# Shaping a nanobody against a bacterial Mth938-like protein

The target is a bacterial Mth938-like domain-containing protein: MKAKPPETPPGPVEAYDFGHITIHRRTYTSDVLVFPDGQVQSNWWRLEGHRLGLEDLADLLSRRPETIVVGTGSAGCMQLDPELPRRLAEMNVKIIAEPTAVAVATFNREFRTGRTGAAFHLTC

The starting nanobody, numbered sequentially rather than by an antibody scheme: EVQLQASGGGLVQAGGSLRLSCAASRSIAGAKFSGWYRQAPGKQRELVASILSNGYTLYPDSVKGRFAISRDNAENTVYLQMNSLKPEDTAVYYCNTLLGPRRLFWGQGTQVTVSS

Structure prediction before any mutation:
């Protein structure tokens, strides 16, 4: 008997697999930001492709989220600047960084309970 | 291309104040991020102030309450007001501004020296 994949909890993200994310009935193939109001910004680029710095989150931070969920890629290849969690904590912003398949589930749960934004890297 | 010019550094006694300016060659209205950084000899560059597109400001604990960043869109300038200066604030100060995707620009450094 084959195990069924875990279901994504209810929330803005309907589905994710390598290179594809479905939010509000739209499938995106670029990296995305999801704002606390549920709006999506496609074609999210970082200054360095597998690295996440504070400047890369400026658009999310301008919406004053309480929590940012980061999908670090299907294999978790994206690395946060070492100072980033501390800098965000000084601004009362919690960051949760996980491989993207896990991060989408976390984002859906956090979105229900507070002002939560996300940044999703869809591939490696 | 956008050029940033950082100025206003100098020698000041502990407890004193300085105001740094980061003047842009083009409009900075709508900049996603502007920041001030410092680097002392033998240390890594650290962020000491940032201002976001909506005017929200962020500071590390080491300067909170002493430093204030502001932006004047009419003058295309980002300021850093530094008060209650300490010898530990001695460093070269740099500014940057993010104007859009992949459009991050840096200014040259300006030296701040705080004597005891």

Every structure and every change in binding described here is a computed prediction, not a laboratory measurement.

## CDR2 and the neighbouring loops

Would the binder replacements T57→A and R102→N help or hurt the interaction? They are predicted to hurt, so the starting design remains the incumbent, the best so far. T57 in CDR2 has no lasting contact, and R102 in CDR3 only grazes target W45 and L47. Yet the mutant cannot be placed reliably on the target, a result these contacts do not explain.

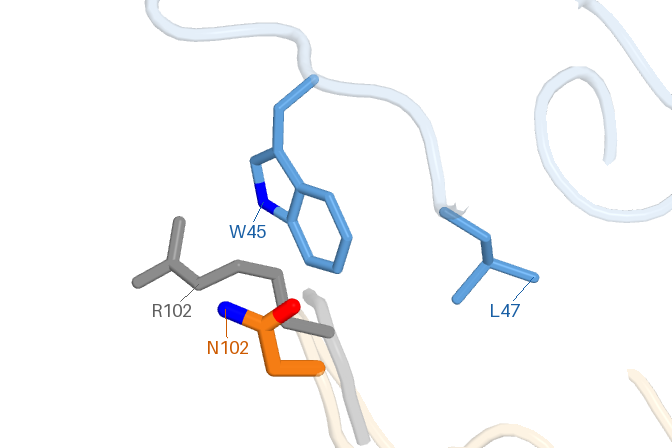
R102→N beside target W45 and L47, with the old side chain gray, the new one orange and target residues blue. Here and below, any dashes link polar atoms that lie close in one sampled model; some don't hold up in repeat predictions, and the text doesn't count them.

We need a binder at least as good as the incumbent: does L52→Y with N54→K clear that bar? No, its predicted binding falls short. In CDR2, L52 rests against target L61, while N54 touches target S62 and hydrogen-bonds to its backbone. The mutant's position is uncertain, but lysine may be too long to preserve that bond.

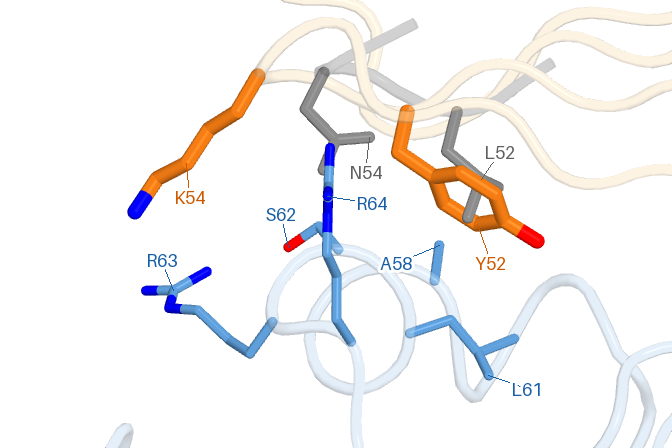
L52→Y and N54→K with target A58, L61, S62 and R64.

How does a mutant with L58→E and Y59→D compare with the incumbent? It is predicted to underperform badly. Binder L58 lies against target M91, Y59 brushes target E90, and the mutant finds no convincing fit. Plausibly, the new carboxylates suit neither a greasy methionine nor an acidic neighbour.

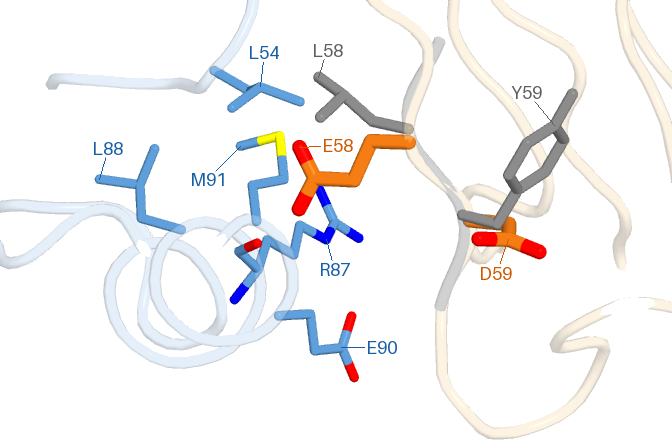
L58→E and Y59→D laid onto the earlier design's pose, near target R87, E90 and M91.

Is it true that K32→R with L58→R changes binding very little? No, modelled binding deteriorates sharply. K32 in CDR1 forms a salt bridge with target D59, which arginine could in principle keep, whereas R58 would bring a charge to target M91. That suggests position 58 as the cause, though there is no dependable mutant complex to inspect.

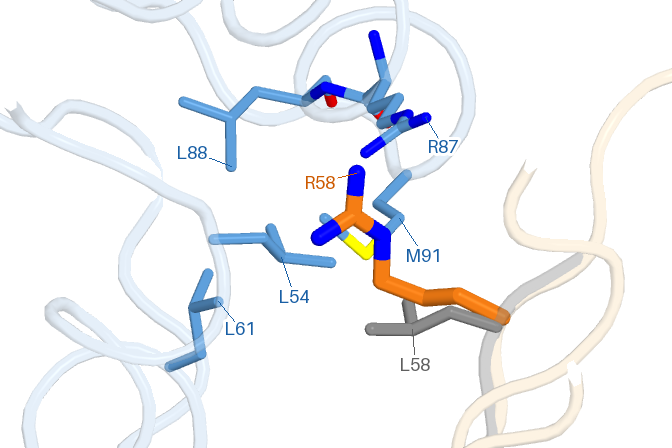
L58→R laid onto the earlier design's pose, near target L61, R87 and M91.

Do Y56→H and R102→M do anything to binding at all? Yes, they weaken it greatly in the prediction, leaving no clear binding mode. Binder Y56 lies along target R64, and the smaller, more polar histidine may cover that long side chain poorly. The replacement at the lightly engaged position 102 could also contribute.

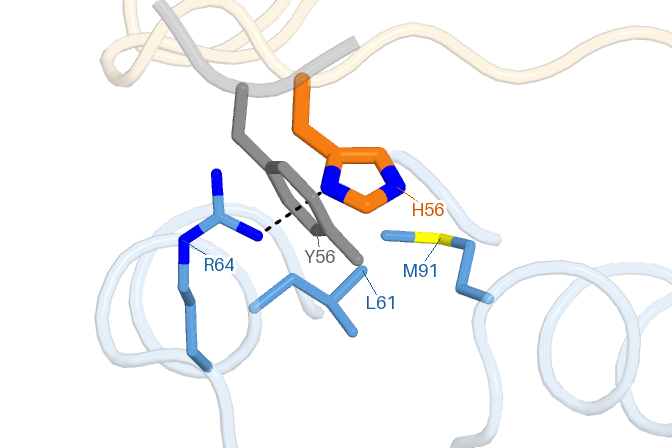
Y56→H with target L61, R64 and M91.

Does the nanobody bind better with S53→Q and L58→M? No, it is predicted to bind worse. Binder M58 still meets target M91, but Q53 gives up serine's faint touch on target S62, and binder N54 no longer nestles against that residue. Either a disturbed CDR2 or methionine's greater flexibility might account for the loss.

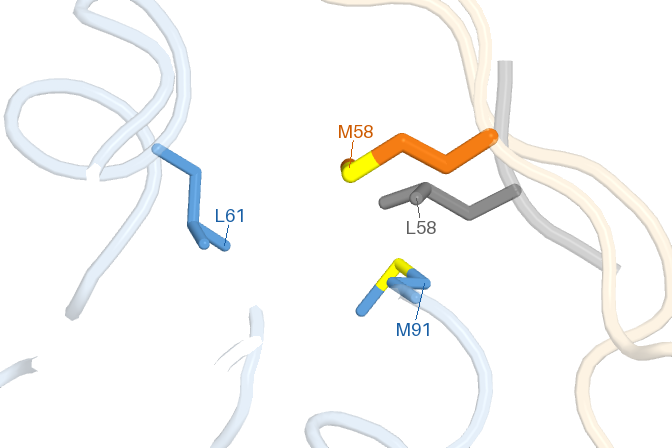
L58→M with target L61 and M91.

## Along the target helix from L54 to S62

Would F33→L with N96→R help or hurt? The pair is expected to hurt a great deal. F33 in CDR1 covers target L54 and E55, while N96 in CDR3 just reaches E55. The mutant has no trustworthy placement. Arginine might seem a natural partner for glutamate, but an attractive charge is of little use if the side chain has no room.

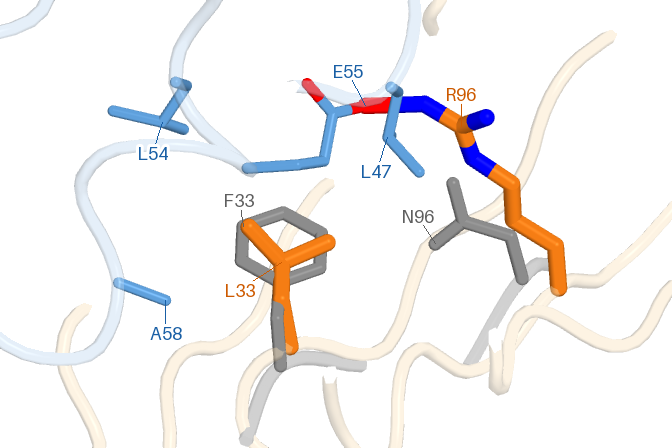
F33→L and N96→R with target L54, E55 and A58.

Is a mutant with L52→F and R102→S at least as good as the incumbent? Yes, it is predicted to surpass it by far, and both replacements carry forward. Where L52 met only target L61, F52 spreads across target A58, L61 and S62. Binder Y56 also gains contact with L61, although N54 stops pressing against S62, and S102 merely skims target L47. The broad, nonpolar ring on the helix is the likelier source of the gain, but its effect is not isolated.

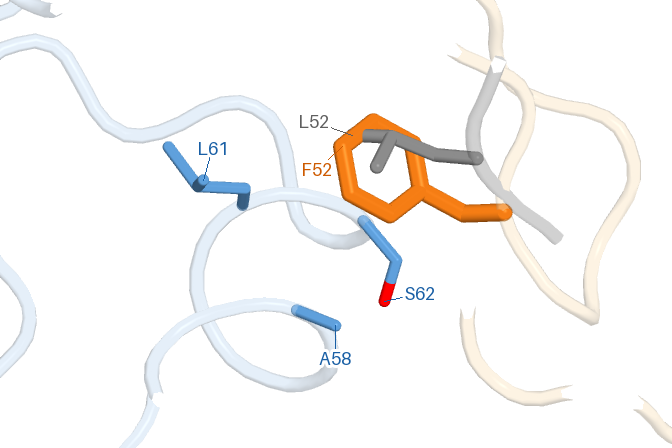
L52→F with target A58, L61 and S62.

How do F33→L and G100→S fare against this new incumbent? Predicted binding is about the same, and neither is kept. L33 retains the ring's contacts with target E55 and A58 but loses L54, and position 100 makes no lasting contact either way. Binder L98 gains target L47, while binder L47 leaves target L54 and N96 loses its hydrogen bond to target E55. Leucine seems tolerable at 33 here, which casts suspicion on N96→R in the earlier pair.

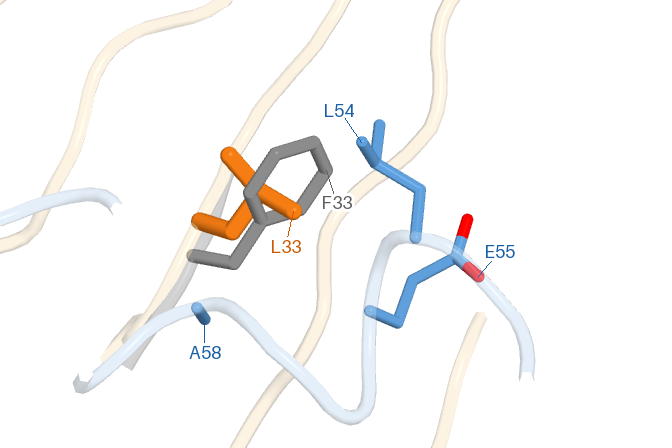
F33→L with target L54, E55 and A58.

True or false: F52→I with N96→V makes little difference? False; computed binding deteriorates severely, and the mutant has no well-defined position. Branched isoleucine probably cannot span target A58, L61 and S62 as the ring does. Valine, for its part, cannot supply the side-chain hydrogen bonding that asparagine offers target E55.

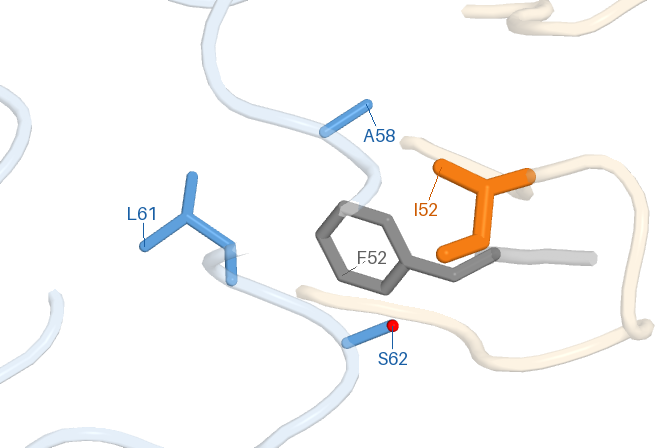
F52→I with target A58, L61 and S62.

Do F52→Y and Y56→V affect binding at all? Yes, it is predicted to be much weaker, with no reliable complex. Binder Y56 now lies over target L61, S62 and R64, a surface valine is probably too short to cover. Tyrosine at 52 adds a hydroxyl that may fit poorly against the helix, though both mutants carrying it also change another contact residue.

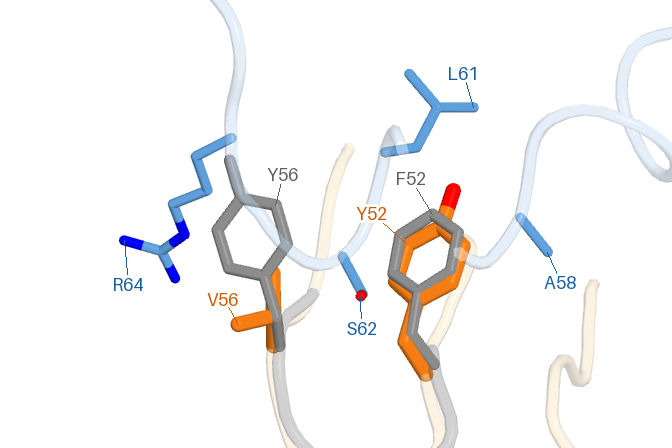
F52→Y and Y56→V with target A58, L61, S62 and R64.

Is binding better with Y56→V and L104→I? No, the prediction is far worse, and the mutant's placement is again doubtful. Besides removing the ring at 56, this pair reshapes L104 in CDR3, which leans on target L47 and E55. The recurrence of Y56→V points toward that ring without clearing isoleucine.

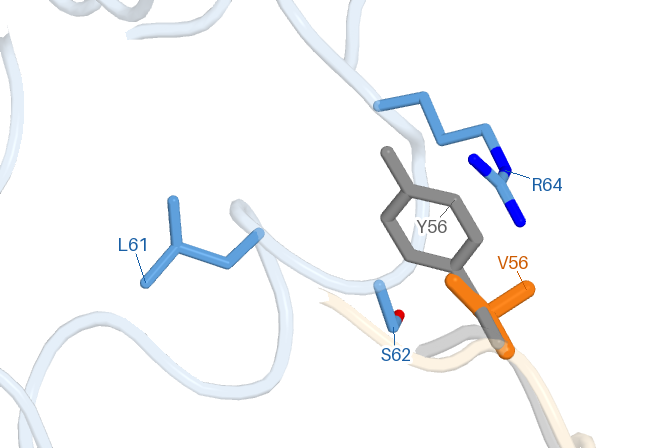
Y56→V with target L61, S62 and R64.

## Polar contacts and the CDR2 rings

Would N54→R with P101→L help or hurt? It hurts predicted binding badly. Binder N54 hydrogen-bonds to the backbone of target S62, and P101 lightly touches target W45. With no credible mutant complex, we can only infer that arginine overshoots the backbone, as lysine might, or that CDR3 loosens without its proline.

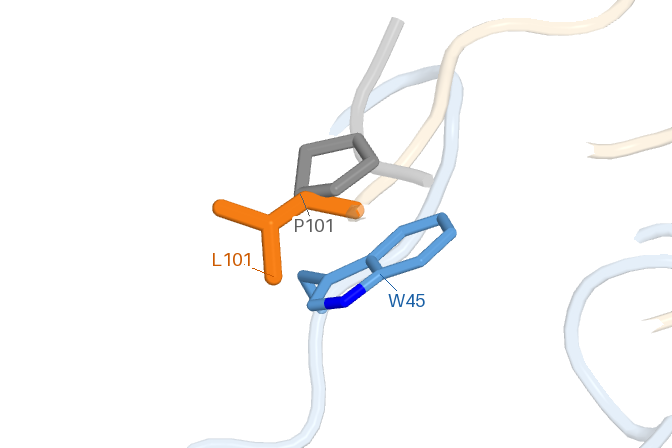
P101→L laid onto the earlier design's pose, near target W45.

Does K32→R with S34→N meet the incumbent's standard? Yes, it exceeds it in predicted binding and becomes the incumbent. R32 keeps the salt bridge to target D59, and N34, like the serine before it, has no persistent contact. Elsewhere, binder P60 settles against target M91 and L98 leaves target E55. These shifts do not reveal which replacement helps, but they support the idea that L58→R was the trouble in the earlier R32 mutant.

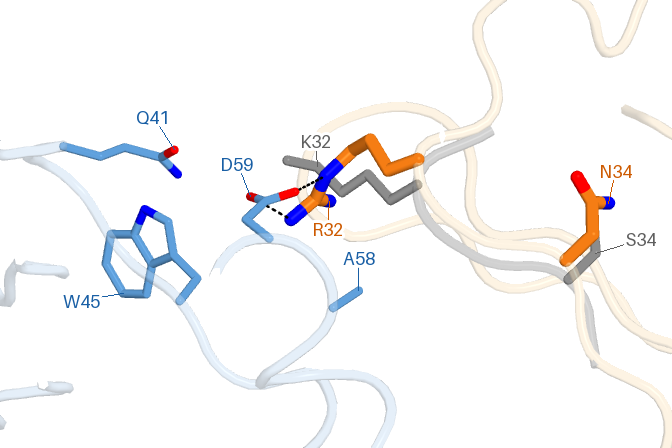
K32→R and S34→N with target Q41, W45, A58 and D59.

How does a mutant with Y56→F and Y59→P measure up? It is expected to do far worse than the incumbent, and its binding mode is unresolved. Phenylalanine keeps a ring for target L61, S62 and R64 but drops the hydroxyl. Binder Y59 only brushes target E90 and M91, yet proline there could distort the backbone, so we cannot conclude that the hydroxyl at 56 is essential.

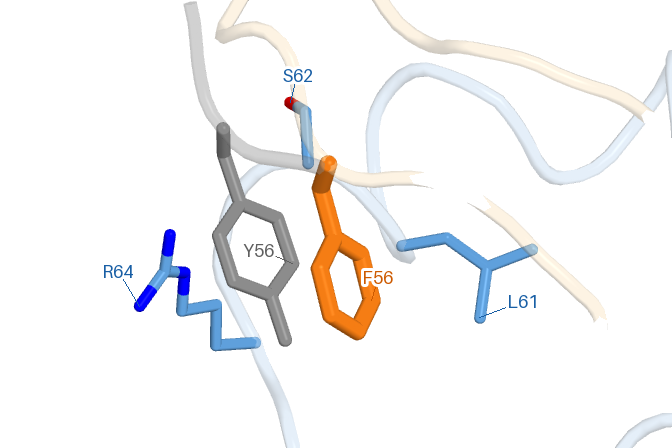
Y56→F with target L61, S62 and R64.

Is it true that F52→S with Y59→H leaves binding much as it is? No, predicted binding falls steeply, and no dependable fit emerges. Serine is probably too small to replace the ring over target A58, L61 and S62. Histidine at 59, on the fringe of target E90 and M91, may add to the loss.

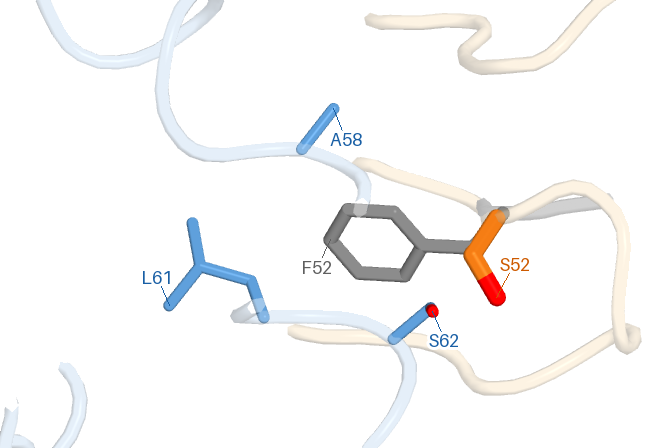
F52→S laid onto the earlier design's pose, near target A58, L61 and S62.

## The whole interface

The best design, predicted to bind far better than the start, carries K32→R, S34→N, L52→F and R102→S: EVQLQASGGGLVQAGGSLRLSCAASRSIAGARFNGWYRQAPGKQRELVASIFSNGYTLYPDSVKGRFAISRDNAENTVYLQMNSLKPEDTAVYYCNTLLGPSRLFWGQGTQVTVSS

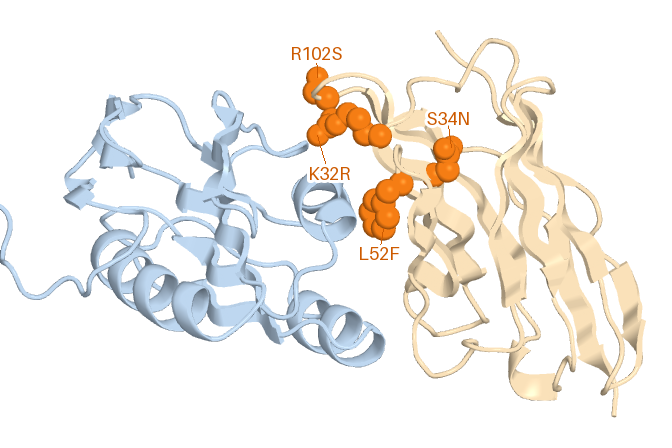
The final complex, with the target pale blue, the binder pale orange and side chains that differ from the start as orange spheres.

What does this target want from a binder? The predictions favor a largely nonpolar CDR2 surface: phenylalanine at 52 over target A58, L61 and S62, tyrosine at 56 reaching to target R64, and leucine at 58 against target M91. Binder L47 and P60 also meet M91, and L104 lies against target L47 and E55. F33 covers target L54, E55 and A58, though leucine appears acceptable there.

Around this surface, they favor well-matched polar partners: a positive side chain at 32 for target D59, and a short asparagine at 54 for the backbone of target S62. The framework takes part too, with binder Y37 hydrogen-bonding to target E55, E46 pairing with target R87, and D61 bonding to target N92 and the backbone of E90.

Because replacements always come in pairs, the cautions are inferences. The predictions disfavor charge at 58, small or beta-branched side chains in place of the rings at 52 and 56, long basic residues at 54, arginine or valine at 96, and proline at 59.